A lone lysine, set in a loop between two helices, is the most distinctive residue of this site on a Rha family transcriptional regulator. The binder is an antibody Fv, numbered sequentially along each chain, and residues not marked heavy or light belong to the target. All structures and binding effects here come from computation, not experiment.

Target: MKNPFEKLVEHFGSQNATAAALGVKQGTVSGWVRGVHGMAAEVAMRAEIVTNGEIKARDLRPSIPGHAA

Starting design and first parent: VH: EVQLVESGGGLVQPGGSLRLSCAASGFTFSLFPMHWVRQAPGKGLEWLGEIAALESSTDYADSVKGRFTISADTSKNTAYLQMNSLRAEDTAVYYCARFDVSSRRNYRVYWGQGTLVTVSS VL: DIQMTQSPSSLSASVGDRVTITCRASQDIRNELAWYQQKPGKAPKLLIYSASRLQSGVPSRFSGSGSGTDFTLTISSLQPEDFATYYCQQFYTESWTFGQGTKVEIK

Folding the sequences together gives this model.
């Protein structure tokens, strides 16, 4: 099963492009992809905004209130 | 228009200190990481470090770790490179660079003009 | 750190020639590689990102290929304005590294 962070990286084309789009370090993105730590809620909301809704904040951080599927 | 302007370069003696500035204009500063890259005369490019202001975090190249510090003042749209214990081999043109990624098709790299630092007796 | 080794260090070629520059990473960097062009007195210009993606505004005679550890920049038909130094750069790890550069001189 492809995790949602891998989908996020594919959206921008690389970990570094993802980091630039979200204003985080590339090492932070690597940690998300490897599952070593989670994404902060505000970063997840920013990811939904910058992807124009293609990647949902709730998929990146399930504790965020969101739409029913 | 987007613009990056480095400043603070000049002549300094070995062992001295210097602070470079990278002033950004034409966009909101705090949303993008900033990088410092240098190039010694006649030599290649060397990445020095990165700051992600939103995370309040930095990364450094091994060659400058412990001597150089990157910081930012988001209220002034400015990143800084504090250089201490300068050596002759730190003589270079110093660039700041910023990536702007609003979508996959709007990937851009902005570079400043560079500022020269000369470390010499 | 990941070391990036370019080959050759310099070359001379004629207008119209096919030019190939290689870059080898000391470990697997997936496709996280960029190519830059730099002319004297100017900041670097991005040509290729993610190993093979041509940047907007860059002529189609430039192309990139490879993945893992071995990467290639190709100029299919060299033009007079392509006189420059070319650098590869990895951005797979948090410590970016550049190749040492390849100087392309027009005969």
């Amino acid at each position: 099963m492809k995790n949602p962070f891998e989908k996020l990286v594919e959206h921008f084309g690389s970990q570094n492009a993802t980091a630039a789009a979200l204003g985080v370090k590339q090492g932070t993105v690597s940690g998300w992809v490897r599952g070593v730590h989670g994404m902060a809620a505000e970063v997840a909301m920013r990811a939904e905004i910058v992807t124009n809704g293609e990647i949902k904040a709730r998929d990146l951080r399930p504790s965020i209130p969101g739409h029913a599927a | 228009e987007v613009q990056l302007v480095e400043s603070g370069g000049g002549l300094v003696q070995p062992g001295g200190s210097l602070r470079l500035s990278c002033a950004a204009s034409g966009f909101t500063f705090s949303l993008f990481p900033m990088h410092w890259v240098r190039q010694a005369p006649g030599k290649g490019l060397e990445w020095l470090g990165e700051i992600a202001a939103l995370e309040s975090s930095t990364d450094y190249a091994d060659s400058v770790k412990g001597r150089f510090t990157i910081s930012a003042d988001t209220s002034k749209n400015t990143a800084y490179l504090q250089m201490n214990s300068l050596r002759a081999e730190d003589t270079a043109v110093y660039y700041c660079a910023r990536f702007d990624v609003s979508s996959r098709r709007n990937y851009r790299v902005y570079w400043g003009q560079g500022t020269l630092v000369t470390v010499s007796s | 750190d990941i070391q990036m080794t370019q080959s050759p260090s310099s070359l001379s070629a004629s207008v119209g020639d096919r030019v190939t520059i290689t870059c080898r990473a000391s470990q697997d960097i997936r496709n996280e590689l960029a190519w830059y062009q730099q002319k004297p007195g100017k900041a670097p210009k991005l040509l290729i990102y993610s190993a093979s993606r041509l940047q907007s505004g860059v002529p189609s005679r430039f192309s990139g290929s490879g993945s893992g550890t071995d990467f290639t920049l190709t100029i299919s038909s060299l033009q007079p304005e392509d006189f420059a130094t070319y650098y590869c750069q990895q951005f797979y790890t948090e410590s970016w590294t550049f190749g040492q550069g390849t100087k392309v001189e027009i005969k």

Would a design with light N31F and F91T outcompete the parent?

Result: Yes, it is predicted to, and it becomes the parent. A defined binding position emerges where there was none. In CDR-L3, light T91 rests against N16 and makes a backbone hydrogen bond to Q26, while light F31 finds no lasting partner. The smaller threonine may let the loop approach, but either mutation could be responsible.

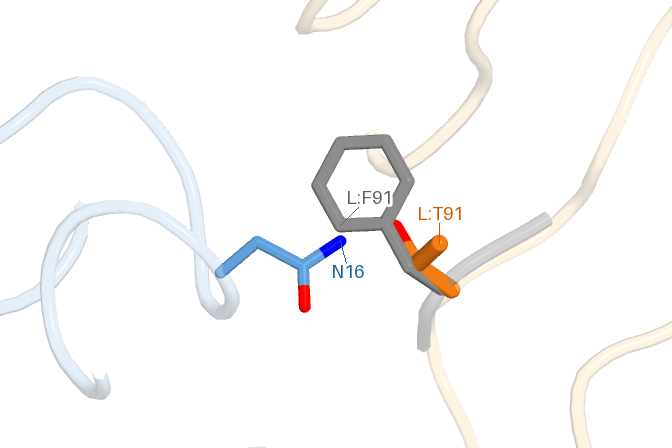
Light F91T beside target N16, with the old side chain gray, the new one orange and target residues blue. Here and below, any dashes link polar atoms that lie close in one sampled model; the text goes by what most predictions agree on, which may be fewer bonds.

Heavy P33D with light W96L: good idea or bad idea for binding?

Result: Bad idea; predicted binding drops steeply. Heavy P33 lay against A19 and A20, and light W96 hydrogen-bonded to Q26. A charge probably suits those alanines poorly, and leucine's side chain cannot form that bond. The design has no reliable placement.

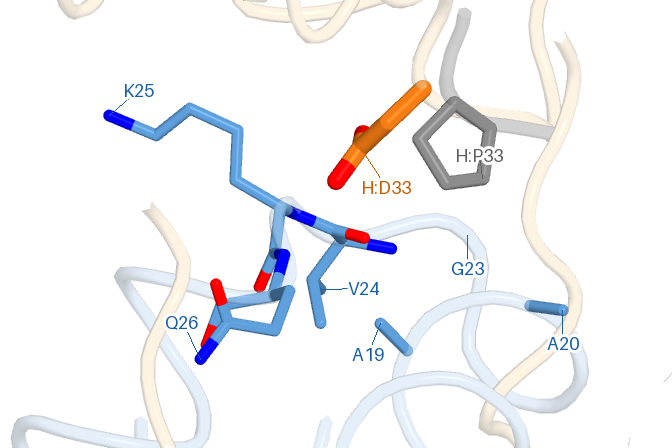
Heavy P33D near target A19 and A20.

Is heavy R105G with light E32D and T91M an upgrade or a downgrade?

Result: A predicted downgrade, with no settled binding position. Heavy R105 touched H11, light E32 met S14 and Q15, and light T91 sat against N16. Glycine and aspartate have less reach and methionine needs more room, any of which could matter.

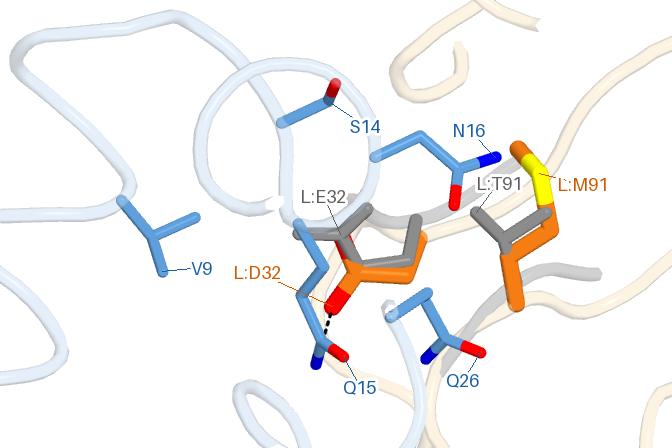
Light T91M and E32D near target S14, Q15 and N16.

Would heavy S57L with light R30E and Y92S beat the parent?

Result: No, it is expected to lose badly. Leucine cannot keep heavy S57's hydrogen bond to K25, serine lacks the light Y92 ring that lay by R34, and light R30's salt bridge to E6 gives way to possible repulsion. No convincing complex forms.

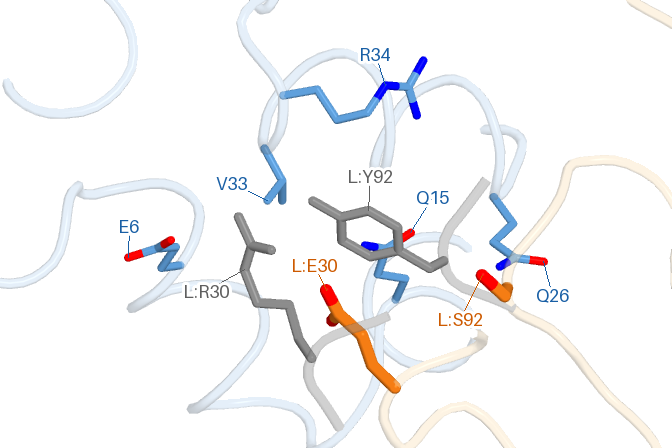
Light Y92S and R30E near target E6 and R34.

How about heavy E50Q, L54N and F99S: good idea or bad?

Result: Bad idea; modelled binding falls sharply and the placement becomes uncertain. Heavy E50 bonded to the Q26 backbone, heavy L54 covered G23, and heavy F99 leaned on N16. Making two hydrophobic side chains small and polar plausibly costs packing.

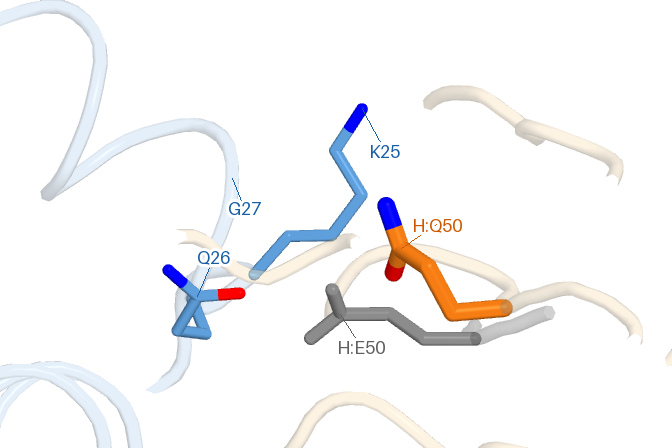
Heavy E50Q near target K25, Q26 and G27.

Upgrade or downgrade: heavy D59Y with light E32Q and W96Y?

Result: A large computed downgrade, without a clear docking position. Tyrosine cannot reproduce heavy D59's salt bridge to K25. The light mutations may also disturb hydrogen bonds from light E32 to the Q15 backbone and from light W96 to Q26.

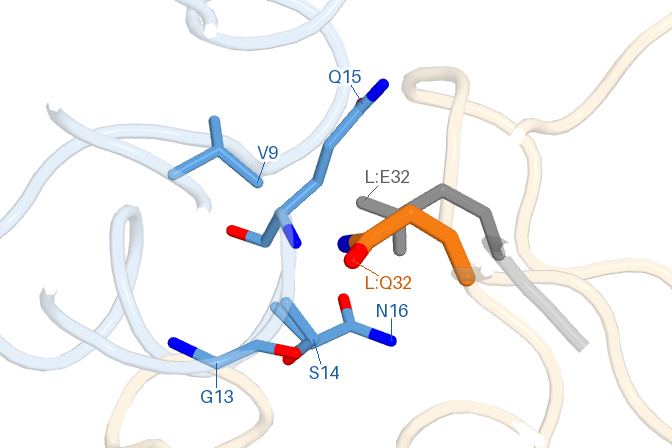
Light E32Q near target S14, Q15 and N16.

Could heavy E50M with light T91L outcompete the parent?

Result: No, it is predicted to fall far behind, with no dependable fit. Heavy E50 met K25 and Q26, and light T91 met N16 and Q26. Greasy replacements may be poor company for this polar patch.

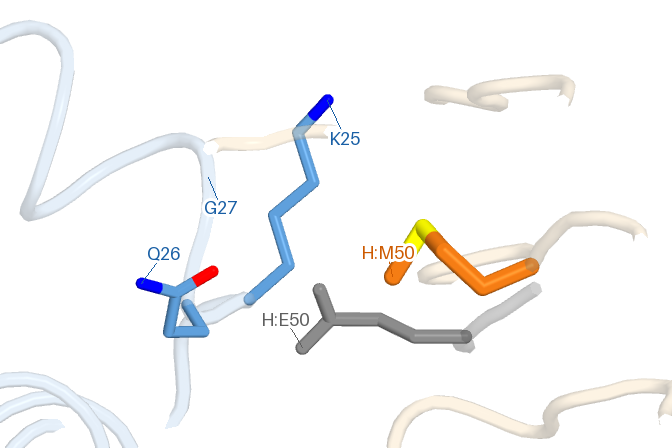
Heavy E50M near target K25, Q26 and G27.

Heavy F32L, E50Q and S102T: good idea or bad idea?

Result: Good idea; predicted affinity rises, and this is the new parent. The binder shifts, with heavy L32 meeting A21 where phenylalanine met A20. Heavy T102 gains a backbone hydrogen bond to H11, while heavy Q50 gives up the Q26 bond and only grazes K25. Heavy F29 now reaches R46 and heavy F99 reaches A20, though heavy A52 leaves V24. The gain may reflect this overall reseating.

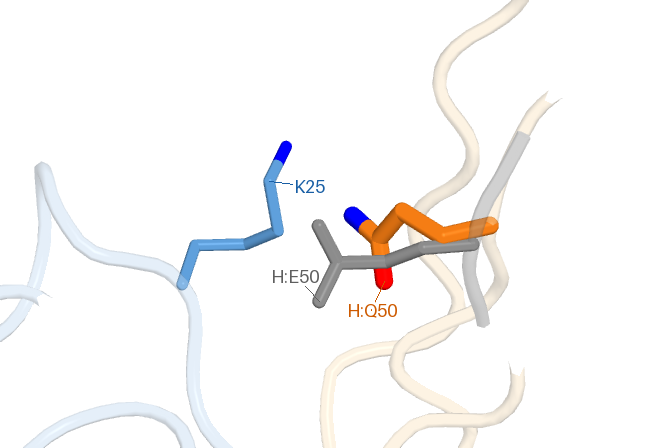
Heavy E50Q beside target K25.

Is heavy F99Y with light E32K an upgrade or a downgrade?

Result: A severe downgrade in the model, which no longer places the binder reliably. Heavy F99 lay against A20, where an added hydroxyl may lack a partner. Light E32 hydrogen-bonded to S14, and lysine cannot accept a bond as glutamate does.

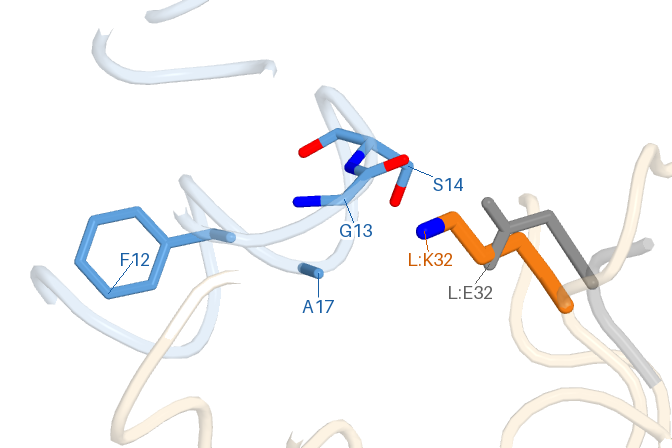
Light E32K near target G13 and S14.

Would heavy F29N and T102N win out over the parent?

Result: No, a wide loss is predicted, and the binding position dissolves. In CDR-H1, heavy F29 covered R46 and V50, a surface that small, polar asparagine probably cannot span. Heavy T102's backbone bond to H11 may suffer too.

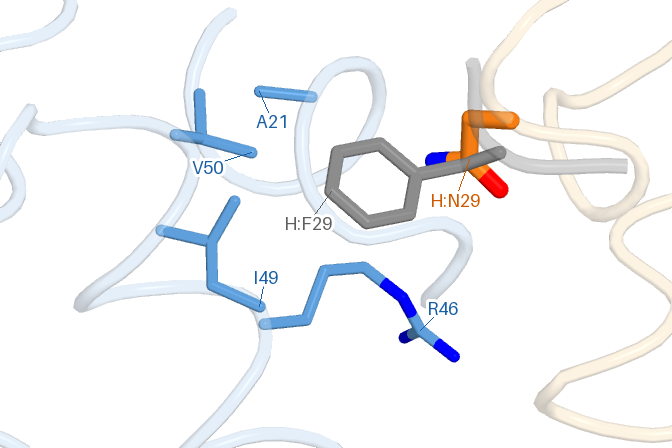
Heavy F29N near target R46, I49 and V50.

Heavy P33L and Y107N with light T93N: good idea or bad?

Result: Bad idea; computed binding plunges. Heavy L33 keeps proline's contact with A20 but not G23. Heavy Y107 bonded to the F12 backbone and pressed on A17, whereas asparagine hardly reaches either. Bonds to E10, H11 and S14 also vanish, apparently outweighing light N93's new backbone bond to N16.

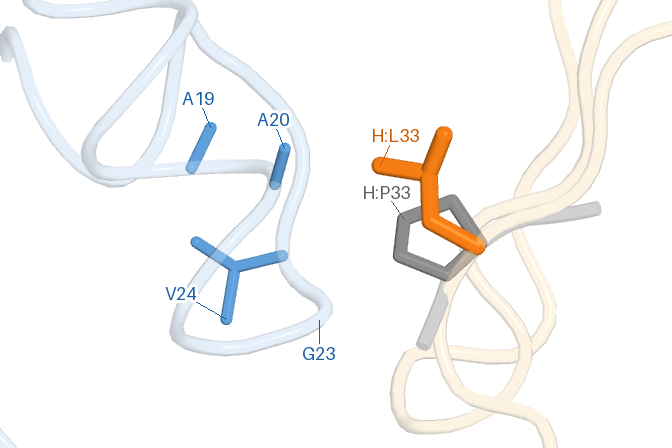
Heavy P33L near target A20 and G23.

Do heavy L32T, P33L and S57G make an upgrade or a downgrade?

Result: A large predicted downgrade. Heavy T32 lets go of A21, heavy L33 trades G23 for A19, and heavy G57 lacks the hydroxyl that bonded to K25. The binder shifts, gaining contacts at heavy Q50 and A52 but losing those from heavy F29 to R46, heavy E55 to T28 and heavy F99 to A20.

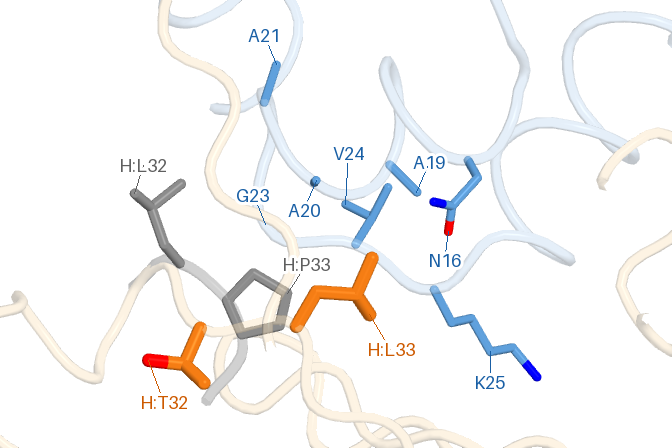
Heavy P33L and L32T near target A19, A20 and A21.

Would heavy T102L and S103V outcompete the parent?

Result: No, the design is expected to trail by a long way and has no clear placement. Both CDR-H3 residues engaged H11, one through a backbone hydrogen bond and the other by packing. Hydrophobic replacements may change how the loop sits.

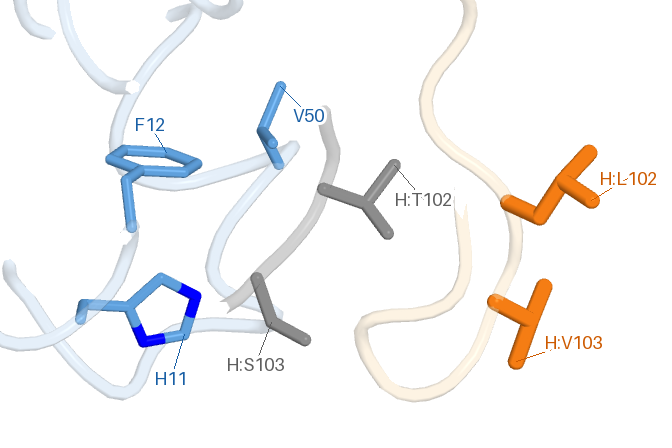
Heavy T102L and S103V near target H11, F12 and V50.

Heavy P33L with light Y92K: good idea or bad idea?

Result: Good idea; modelled affinity rises, and both mutations join the parent. Light K92 makes a backbone hydrogen bond to Q26, which tyrosine only brushed. Heavy L33 keeps both A20 and G23, and heavy A52 regains V24 as heavy L54 leaves G23. The earlier losses with heavy P33L therefore probably depended on its companion mutations.

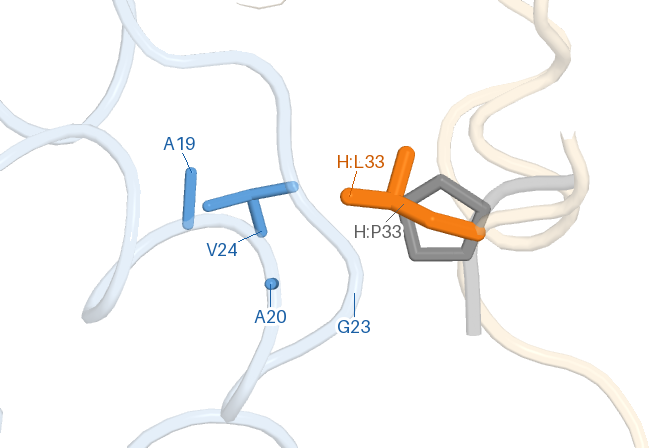
Heavy P33L near target A20, G23 and V24.

Upgrade or downgrade: heavy S57K with light T91R?

Result: Neither; the prediction is a sideways move. Heavy K57 still lies against K25 without serine's hydrogen bond, and light R91 merely skims N16, where threonine made a backbone bond. The contacts do not explain why these losses cost so little.

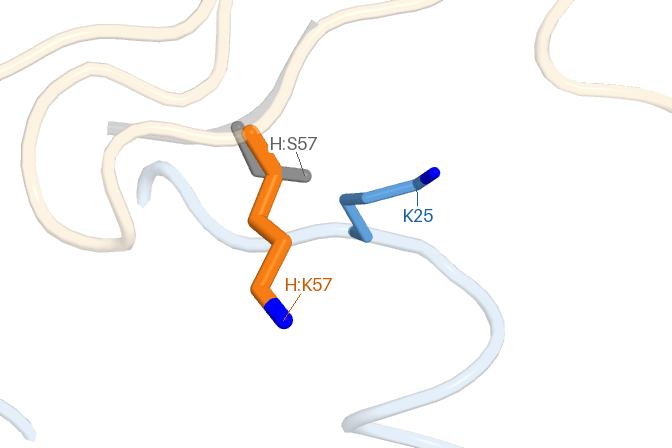
Heavy S57K beside target K25.

Would heavy Q50E and S57K with light F31N beat the parent?

Result: No, it is predicted to lose. Heavy E50 gains a salt bridge to K25, but heavy D59 loses its own, and heavy K57 drops serine's hydrogen bond. Light N31 gives up a faint touch on G13, and heavy R104 releases the E10 backbone.

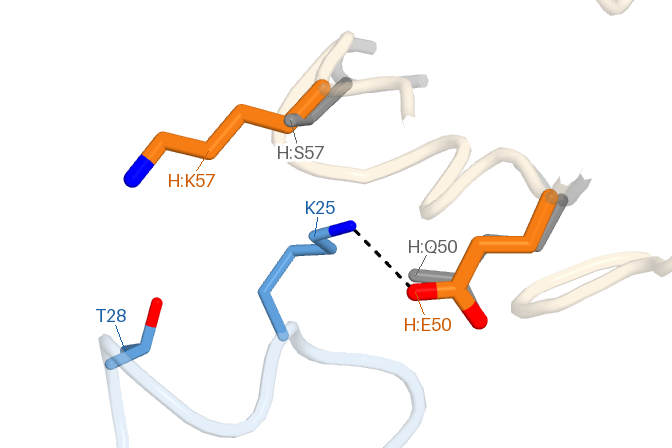
Heavy S57K and Q50E near target K25 and T28.

And heavy Q50E and S57K alone: good idea or bad?

Result: Neither, really; predicted binding holds steady, and the parent stays. The new salt bridge to K25 may offset the lost hydrogen bond. Only light position 31 separates this design from the previous one, so phenylalanine appears to help there, though its slight contact does not show why.

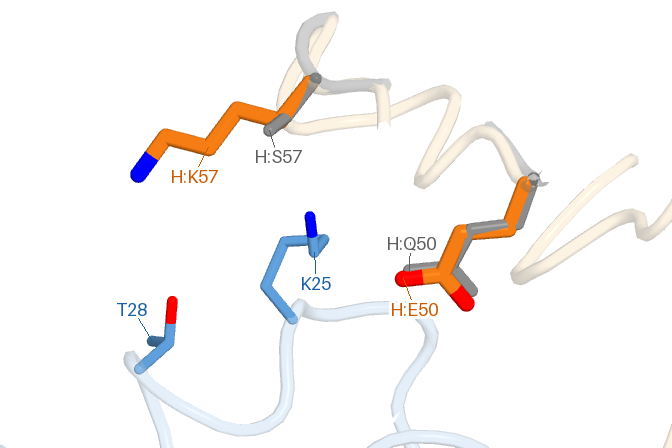
Heavy S57K and Q50E near target K25 and T28.

Are light E32G and K92Y an upgrade or a downgrade?

Result: A computed downgrade. Glycine removes light E32's hydrogen bond to S14, and the restored tyrosine loses light K92's backbone bond to Q26. Either loss could loosen the light chain's hold.

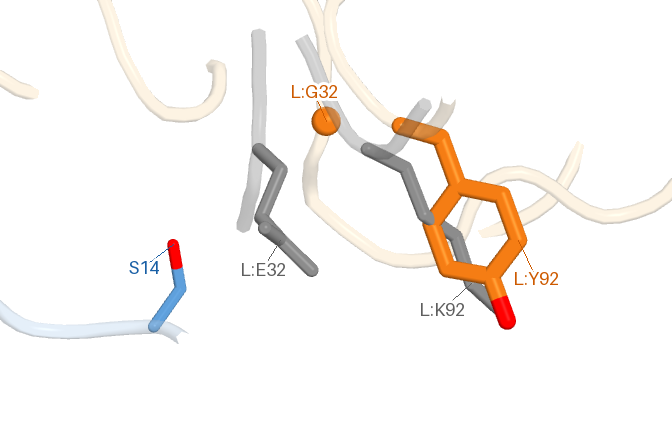
Light K92Y and E32G with target S14.

The best design overall carries heavy F32L, P33L, E50Q and S102T with light N31F, F91T and Y92K, and is predicted to bind far better than the start, in a well-defined position.

Final design: VH: EVQLVESGGGLVQPGGSLRLSCAASGFTFSLLLMHWVRQAPGKGLEWLGQIAALESSTDYADSVKGRFTISADTSKNTAYLQMNSLRAEDTAVYYCARFDVTSRRNYRVYWGQGTLVTVSS VL: DIQMTQSPSSLSASVGDRVTITCRASQDIRFELAWYQQKPGKAPKLLIYSASRLQSGVPSRFSGSGSGTDFTLTISSLQPEDFATYYCQQTKTESWTFGQGTKVEIK

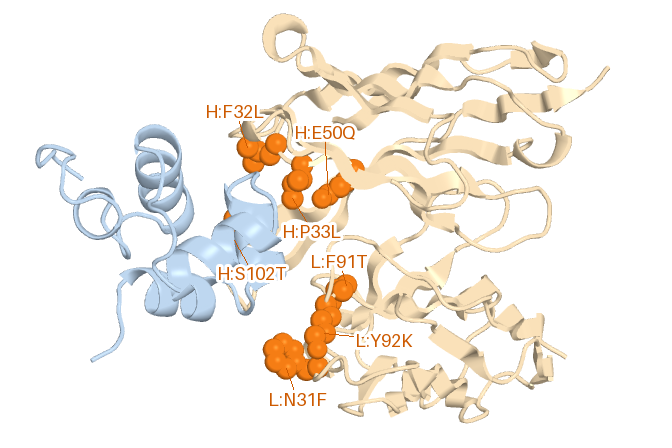
The final complex, with the target pale blue, the binder pale orange and side chains that differ from the start as orange spheres.

What does this target want from a binder?

The predictions favor hydrophobic heavy-chain side chains over its nonpolar surface: heavy F29 against R46, I49 and V50, heavy L32 and L33 around G23, and heavy F99 and V101 over A17, A20 and A21. Around K25 they favor acidic and polar partners in CDR-H2, namely heavy E55, S57 and D59, with some freedom at heavy positions 50 and 57.

Hydrogen bonds complete the modelled interface. Heavy T102, R104 and Y107 hold the stretch from E10 to F12, while light E32, T91 and K92 engage S14, N16 and Q26. The latter two use backbone bonds, so their side-chain needs are less clear. Light F31 also seems worth keeping.

The predictions argue against charge at heavy 33, small polar replacements for heavy F29, F99 or Y107, greasy residues at heavy 102 and 103, and replacing light E32 or W96. Each of those mutations came with others, so these cautions remain inferences.